The surface this nanobody covers combines largely nonpolar helices, a stretch of strand and a small acidic patch. It belongs to a PqqD family protein from Micrococcus. Every structure and binding outcome here is a computed prediction, with nothing measured in an assay.

Target sequence: MTSAELWTVSPTCAWVEIPQDNDVVVMSFADHQPLTLSPVGALIWSVLVEDRTSDESMLDPPLTPLSTGQIITEVAARVCEQPETVSDGVTAFLEQLERAGILSRSAPE

Starting nanobody: QVQLQESGGGLVQPGGSLRLSCAASGTIFIDYDAGWYRQAPGKERELVASINFFGSINYAESVEGRFTISRDNVKNTLYLQMNSLKPEDTAMYYCRDEYRGSWGQGTQVTVSS

Computed backbone of the complex, before any changes:
């Protein structure tokens, strides 16, 4: 493998966790239509936005870009499945969020 | 919040085929546990086919081998291909978001000569 695309959360989106329902609601500022993520979608989202800083005062914390393979591996581990079992679902979820402007792909440096 | 809209029902002769579609809208909903149900006159609503987020599929015994559930994750659409239709398949068909329990409004399938 020569390179793998990295997924990043758009800097123009925001999200909120809704504790009562275990839902995540995501919105891109470029598209005012909010998205409510399912439990599995919310789990994938948590992998994407896992906090890499503990500074609560940071209003725009940096997120670590992840490859499709890294996301698949982490999701598979969290749901106790083989990567092959979750690969198609995870990939489709990421692509849908890309179409919604919430995620983007870029080549690694 | 998921909003579901079924289409593709109609009147068909025994042995015929139909393909039902269920489009999700309102929010962009990525596939997770979803299913097709049906309700014949005077009967309770029953599961026909289901597919989970990761693609694992179940069918009711009465339709296995004749019906195929599938989805197009890019279009956010669930399908039910119904082949070798029988009069007993006559029912209102609904798609369902299994997580929230949301239902579509239904599409009628009538198998009659």
């Amino acid at each position: 493998m020569t390179s793998a695309e990295l997924w990043t959360v758009s800097p123009t989106c925001a999200w909120v966790e809704i504790p009562q329902d275990n839902d995540v609601v995501v919105m891109s500022f470029a598209d005012h239509q909010p998205l409510t993520l399912s439990p599995v979608g919310a789990l994938i989202w948590s992998v994407l936005v896992e906090d890499r800083t503990s500074d609560e005062s940071m209003l725009d914390p940096p997120l670590t870009p992840l490859s499709t393979g890294q996301i698949i591996t982490e999701v598979a581990a969290r749901v106790c499945e083989q990567p092959e079992t979750v690969s198609d679902g995870v990939t489709a979820f990421l692509e849908q969020l890309e179409r919604a402007g919430i995620l983007s792909r870029s080549a690694p440096e | 919040q998921v909003q579901l809209q079924e289409s593709g029902g109609g009147l068909v002769q025994p042995g015929g085929s139909l393909r039902l579609s269920c489009a999700a809208s309102g929010t962009i909903f990525i596939d997770y546990d979803a299913g097709w149900y049906r309700q014949a006159p005077g009967k309770e609503r029953e599961l026909v086919a289901s597919i989970n987020f990761f693609g694992s599929i179940n069918y009711a015994e009465s339709v296995e081998g004749r019906f195929t559930i599938s989805r197009d994750n890019v279009k956010n659409t669930l399908y039910l291909q119904m082949n070798s239709l029988k009069p007993e398949d006559t029912a209102m068909y609904y798609c369902r978001d299994e997580y929230r329990g949301s239902w579509g409004q239904g599409t009628q399938v009538t198998v009659s000569s």

Residues are numbered sequentially along each chain, not by an antibody scheme. Each trial makes replacements in the incumbent, the best binder so far.

Problem: What does Phe54→Ile + Tyr99→Lys do to affinity?

Solution: It lowers predicted affinity. The binder's Phe54, in CDR2, rests against target Val79, Thr85 and Val86, while Tyr99, in CDR3, lies on target Pro39. The variant has no reliable pose, perhaps because both flat packing surfaces are gone.

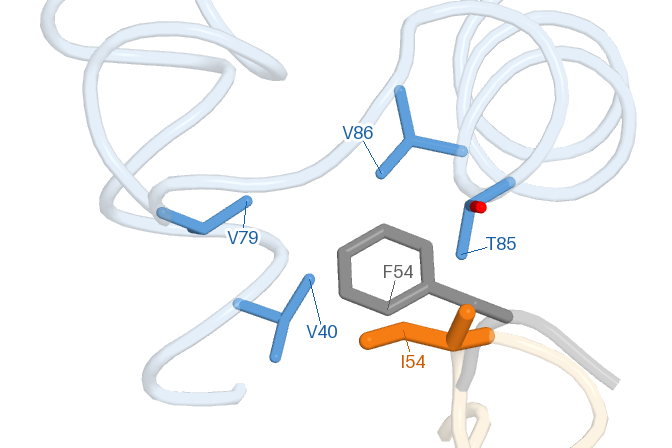
Phe54→Ile, with the old side chain gray, the new one orange, and target Val40, Val79, Thr85 and Val86 blue. Here and below, any dashes link polar atoms that lie close in one sampled model; the text follows the consensus of the predictions, so the two can differ.

Problem: Is binding stronger or weaker with Thr27→Trp + Ile28→Val + Ile30→Trp?

Solution: Weaker, as modelled. In CDR1, Thr27 grazes target Leu35 and Thr36, Ile28 meets target Leu35 and Gln96, and Ile30 meets target Phe93. The variant cannot be placed confidently; the tryptophans may be too bulky.

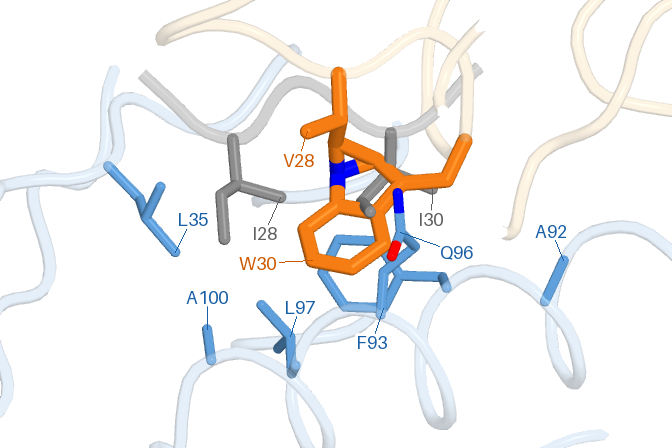
Ile28→Val + Ile30→Trp, overlaid on the earlier pose beside target Leu35, Phe93 and Gln96.

Problem: Would Ile28→His + Arg100→Lys hurt binding?

Solution: Yes, it is predicted to hurt. Ile28 offers target Leu35 a nonpolar partner, and Arg100, in CDR3, forms a salt bridge with target Asp23. No dependable pose emerges. Since lysine keeps the charge, the polar histidine is the likelier suspect.

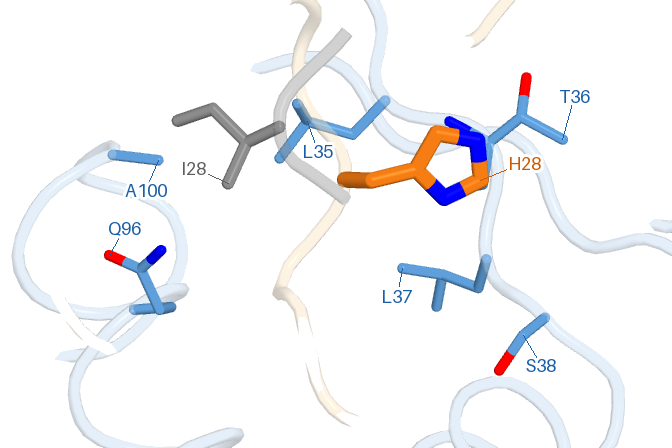
Ile28→His, overlaid on the earlier pose near target Leu35, Thr36 and Gln96.

Problem: In which direction does Thr27→Met + Arg100→Lys shift affinity?

Solution: Sharply upward, by prediction, and this variant becomes the incumbent. Where Arg100 pairs with target Asp23, Lys100 pairs with both Asp21 and Asp23. Met27, like threonine, only brushes target Leu35 and Thr36. Elsewhere, binder Tyr32 gains a hydrogen bond to the backbone of target Thr36, and binder Asn73 moves its packing from target Ala92 to Gln96. Fuller pairing with the acidic patch may explain the gain, though neither replacement is tested alone.

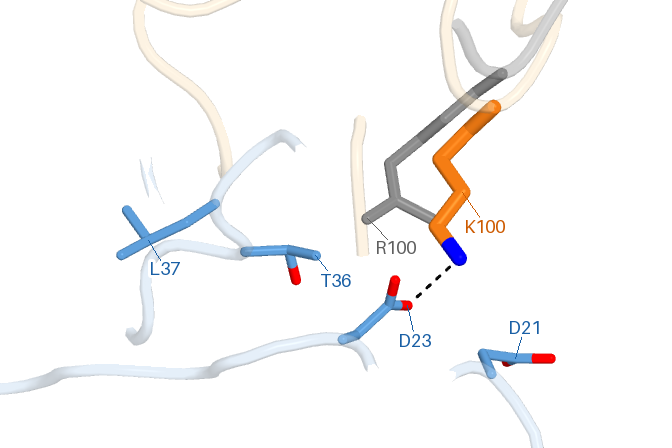
Arg100→Lys beside target Asp21 and Asp23.

Problem: Would Ile30→Val + Asp31→Gln + Ala34→Gly outcompete the incumbent?

Solution: No, it is expected to lose. The pose shifts: binder position 30 keeps target Phe93 but trades Gly89 and Ala92 for Leu35, Leu37, Gln96 and Leu97. Asp31's hydrogen bonds to target Ser38 and Gly41 give way to Gln31 bonding with the backbone of target Gly89. Binder position 34 makes no lasting contact either way. Binder Gly26 and Tyr32 lose their bonds to target Thr36, a possible cost.

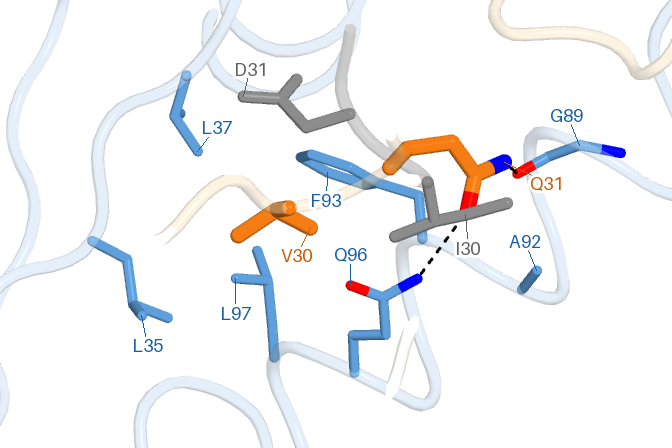
Ile30→Val + Asp31→Gln near target Leu35, Leu37, Gly89 and Phe93, with the old binder overlaid on the new pose.

Problem: What does Phe29→Lys + Ile30→Val do to affinity?

Solution: It greatly lowers predicted affinity. Phe29 has no stable partner on the target, whereas Ile30 sits against target Gly89, Ala92 and Phe93. The variant finds no convincing pose, possibly because the shorter valine leaves that space underfilled.

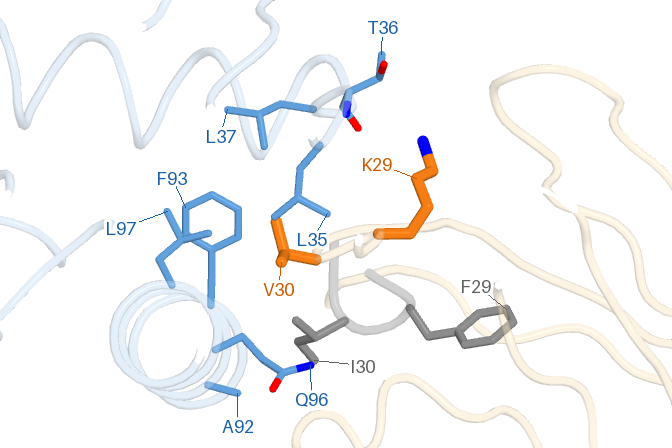
Phe29→Lys + Ile30→Val, overlaid on the earlier pose near target Thr36, Ala92 and Phe93.

Problem: Is binding stronger or weaker with Phe29→Lys + Ile30→Val + Asp31→Gln?

Solution: Stronger, as modelled, and all three replacements carry forward. In a shifted pose, Val30 nestles among target Leu35, Leu37, Phe93 and Gln96. The backbones of binder Ile28 and Val30 now hydrogen-bond to that of target Thr36, taking over from binder Gly26, while Lys29 only skims Thr36. Gln31 keeps a backbone bond to target Ser38 and contact with Phe93, and adds bonds to target Gln96 and the Gly89 backbone.

Only Asp31→Gln separates this variant from the previous one, so it makes the difference in this setting, probably through its longer, neutral side chain.

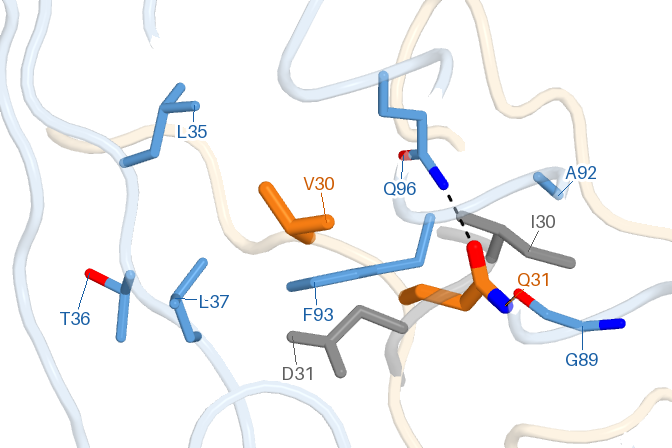
Ile30→Val + Asp31→Gln among target Leu35, Thr36, Gly89, Phe93 and Gln96.

Problem: Would Lys29→Ser + Gln31→Asn hurt binding?

Solution: Yes, it is predicted to hurt badly. Ser29 remains peripheral. Asn31 keeps the bond to target Gly89 but loses Ser38, Phe93 and Gln96. Asparagine has glutamine's amide on a chain one carbon shorter, suggesting that reach matters.

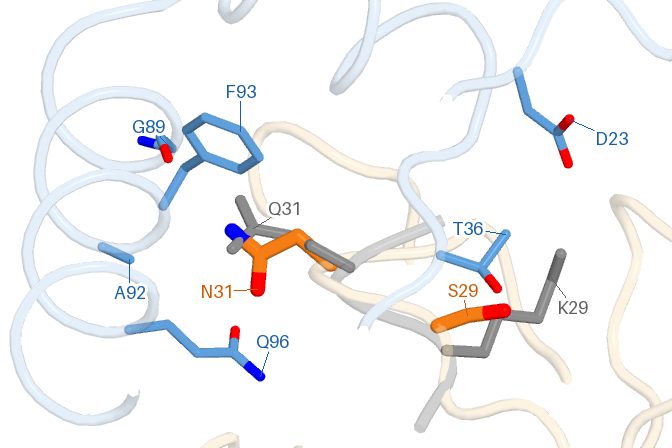
Lys29→Ser + Gln31→Asn near target Thr36, Gly89, Phe93 and Gln96.

Problem: Which way does Met27→Thr + Gln31→Asn move affinity?

Solution: Steeply downward, by prediction. In the incumbent, Met27 leans on target Pro34 and Gln31 links target Gly89 and Gln96. Shortening both plausibly weakens these contacts, though the variant gives no trustworthy pose to inspect.

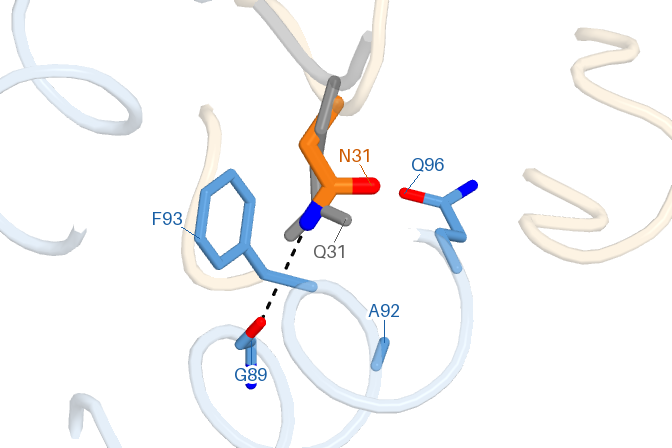
Gln31→Asn beside target Gly89, Ala92, Phe93 and Gln96.

Problem: Would Tyr32→Thr + Phe53→Gly outcompete the incumbent?

Solution: No, it is expected to lose heavily. Tyr32 only grazes target Ser38, but Phe53, in CDR2, covers target Val40, Gly41, Ile44 and Phe93. Glycine has no side chain to fill that nonpolar patch, which may be why no clear pose forms.

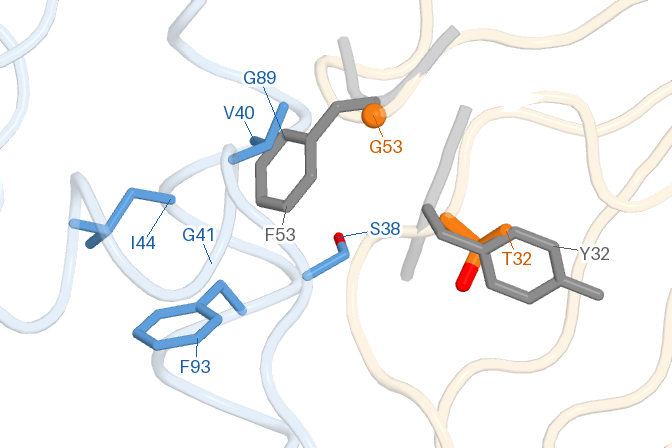
Tyr32→Thr + Phe53→Gly near target Ser38, Val40, Ile44 and Phe93.

Problem: What does Gln31→Asp + Lys100→Arg do to affinity?

Solution: It lowers predicted affinity a great deal. Gln31 bonds to target Gly89 and Gln96, while Lys100 engages target Asp23 and the Asp21 backbone. Restoring both starting residues leaves the pose uncertain, suggesting that what a position tolerates depends on the changes around it.

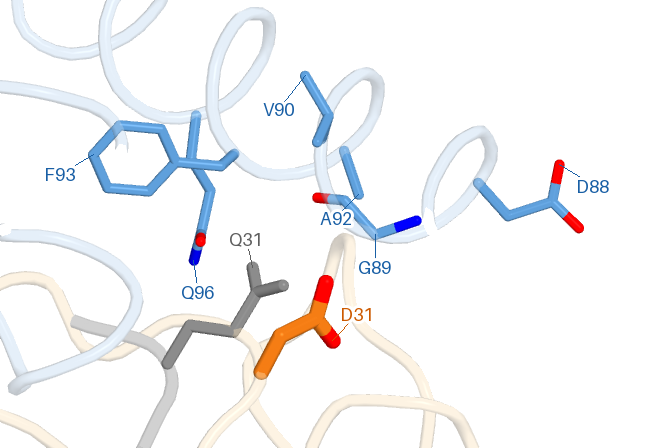
Gln31→Asp near target Asp88, Gly89, Phe93 and Gln96.

Problem: Is binding stronger or weaker with Lys29→Leu + Phe53→Ile?

Solution: Much weaker, as modelled. Lys29 hardly meets target Thr36, whereas Phe53 spans the patch around target Ile44. The variant has no reliable placement. Isoleucine is nonpolar too, so the patch may need a ring's breadth, although Leu29 could share the blame.

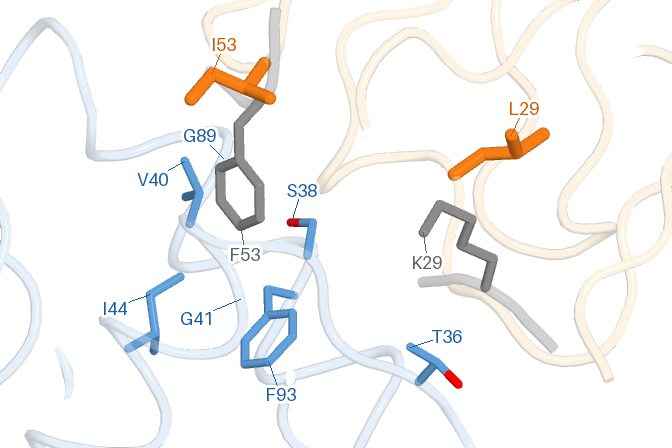
Lys29→Leu + Phe53→Ile near target Thr36, Val40, Ile44 and Phe93.

Problem: Would Ile28→Val + Tyr32→Lys + Phe54→Leu hurt binding?

Solution: Yes, the predicted damage is large. Ile28 lies against target Gln33 and Leu35, Tyr32 brushes target Ser38, and Phe54 contacts target Val40, Val79 and Val86. Trimming nonpolar side chains in both loops may loosen the fit, but the new pose is too uncertain to tell.

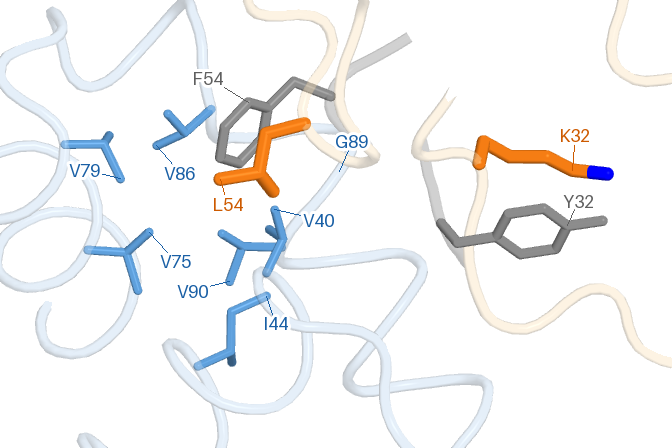
Tyr32→Lys + Phe54→Leu with target Val40, Val75, Val79 and Val86.

Problem: In which direction does Met27→Asn + Lys100→Arg shift affinity?

Solution: Far downward, by prediction. Met27 touches target Pro34, and Lys100 holds target Asp21 and Asp23. No firm pose survives the replacements. Asparagine may be a poor partner for proline's nonpolar ring, and arginine's broad tip may fit the acidic patch less well.

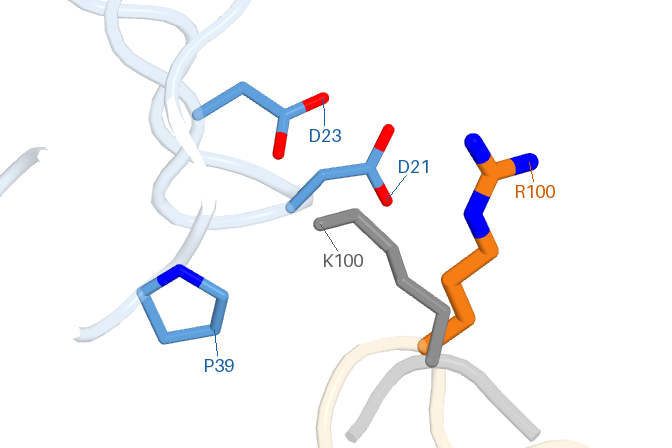
Lys100→Arg beside target Asp21, Asp23 and Pro39.

Problem: Would Phe53→Tyr + Tyr99→Asp outcompete the incumbent?

Solution: No, it is expected to lose. Tyr53 keeps target Val40, Gly41 and Ile44 but gives up Phe93, and binder Gln31 loses target Phe93 and Gln96. Asp99 stays on target Pro39 without tyrosine's hydrogen bond to target Asn22. The added hydroxyl may disturb the packing, and the negative charge may be unwelcome near the acidic patch.

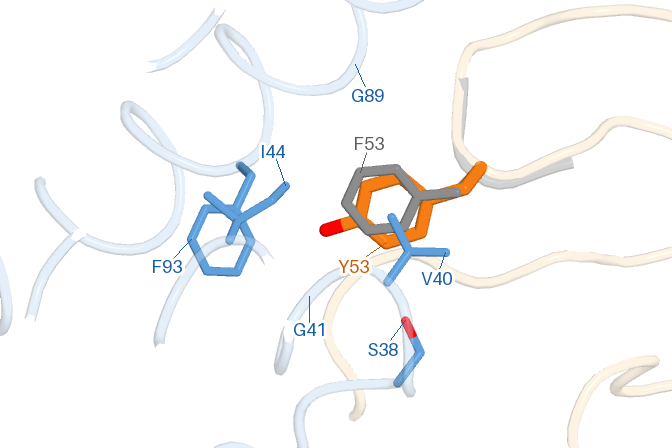
Phe53→Tyr near target Val40, Gly41, Ile44 and Phe93.

Problem: What does Tyr99→His + Gly101→Asn do to affinity?

Solution: It raises predicted affinity, making this the incumbent. His99 keeps a ring against target Pro39 but drops the bond to target Asn22. Binder position 101 has no lasting contact before or after, while framework Asn76 gains a hydrogen bond to target Gln96. These contacts do not clearly explain the improvement.

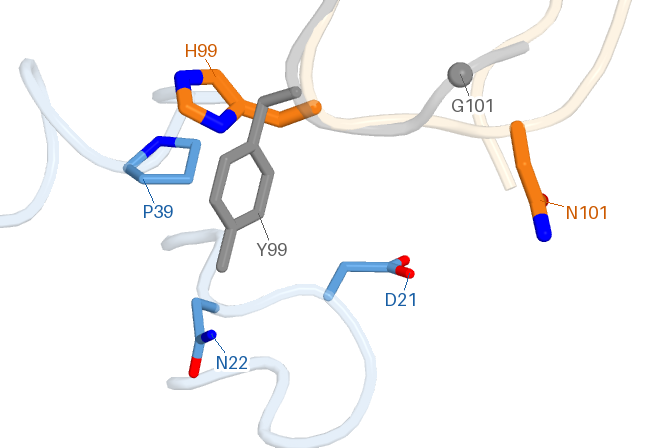
Tyr99→His + Gly101→Asn with target Asp21, Asn22 and Pro39.

Problem: Is binding stronger or weaker with Val30→Pro + Phe53→His?

Solution: Much weaker, as modelled. Val30 pairs its backbone with target Thr36, and proline lacks the amide hydrogen such pairing often uses. Histidine brings polarity where Phe53 meets target Val40 and Ile44. Either could explain why the variant has no settled pose.

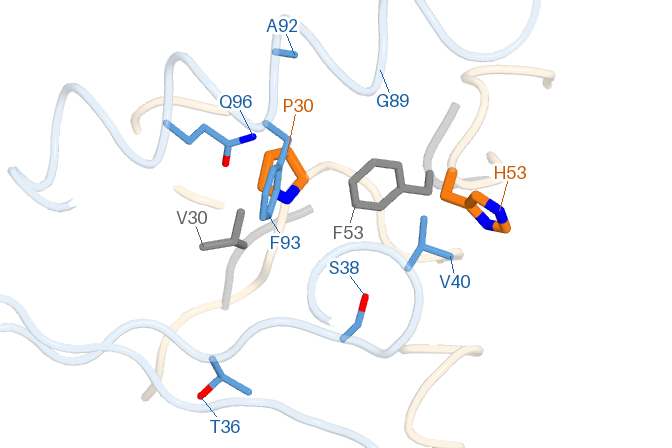
Val30→Pro + Phe53→His, overlaid on the earlier pose near target Thr36, Val40 and Phe93.

Problem: Would Lys29→Gln + Lys100→Gln hurt binding?

Solution: Yes, it is predicted to hurt severely. Gln29 makes fuller contact with target Thr36, but Gln100 leaves target Asp21 and Asp23, which binder His99 picks up. The binder also loses contacts from Met27 to target Pro34, Asn73 to target Arg99, and Asn76 to target Gln96. The missing salt bridge is a likely contributor.

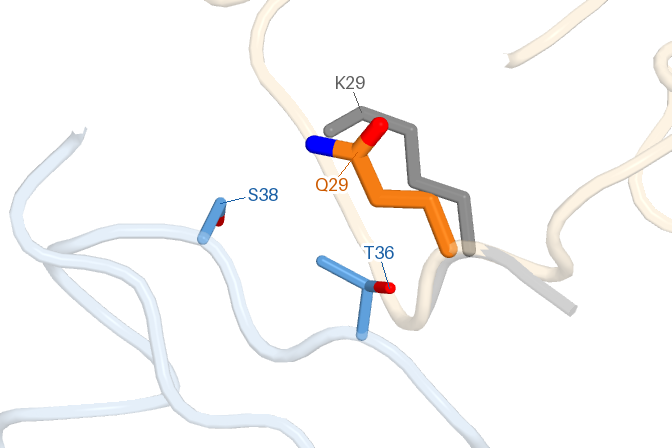
Lys29→Gln beside target Thr36 and Ser38.

Problem: Which way does Gln31→Asp + His99→Tyr + Lys100→Arg move affinity?

Solution: Steeply downward, by prediction. These reversions alter the binder's partners for target Gln96, Pro39 and Asp23, respectively, and leave no credible pose. Asp31 and Arg100 again fare poorly together, plausibly because they fit the shifted interface less well.

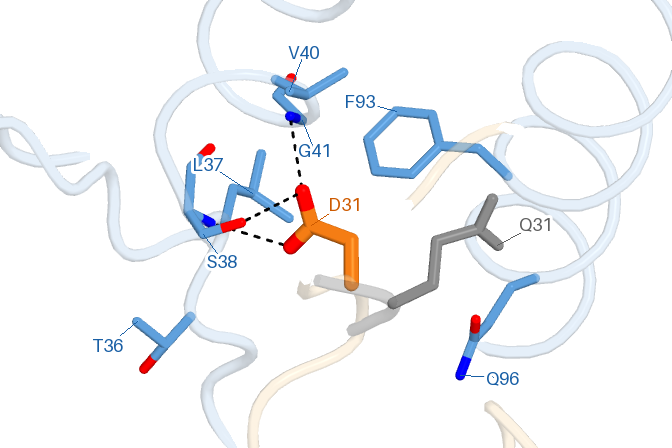
Gln31→Asp near target Ser38, Gly41, Phe93 and Gln96.

The best design overall carries Thr27→Met + Phe29→Lys + Ile30→Val + Asp31→Gln + Tyr99→His + Arg100→Lys + Gly101→Asn. It is predicted to bind far better than the start, with a confidently modelled interface.

Final nanobody: QVQLQESGGGLVQPGGSLRLSCAASGMIKVQYDAGWYRQAPGKERELVASINFFGSINYAESVEGRFTISRDNVKNTLYLQMNSLKPEDTAMYYCRDEHKNSWGQGTQVTVSS

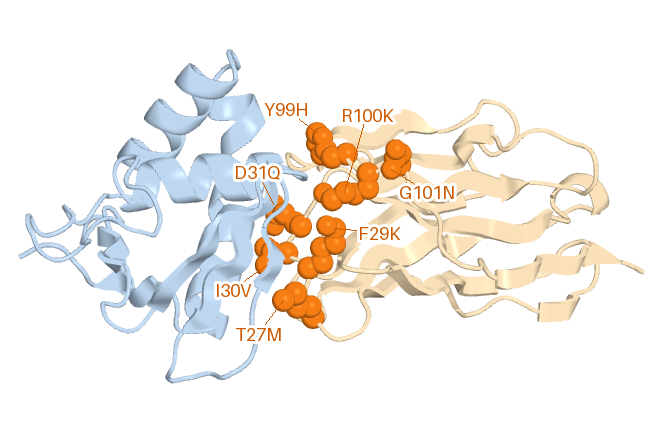
The whole final complex, with the target pale blue, the binder pale orange and side chains that differ from the start as orange spheres.

The predictions favor a binder whose CDR1 backbone pairs with target Thr36, with nonpolar Met27, Ile28 and Val30 lying along target Pro34, Leu35 and Leu37. Alongside Val30, they prefer glutamine at position 31, long enough to link target Gly89 and Gln96. In CDR2, they favor phenylalanines at 53 and 54 against the nonpolar helices. In CDR3, they favor a ring at 99 over target Pro39 and lysine at 100 facing target Asp21 and Asp23.

They disfavor shorter side chains at 31 in this pose, proline at 30, smaller or more polar residues at 53, smaller ones at 28 and 54, and arginine or glutamine at 100. Because the replacements come in groups, most of these preferences are inferences about combinations.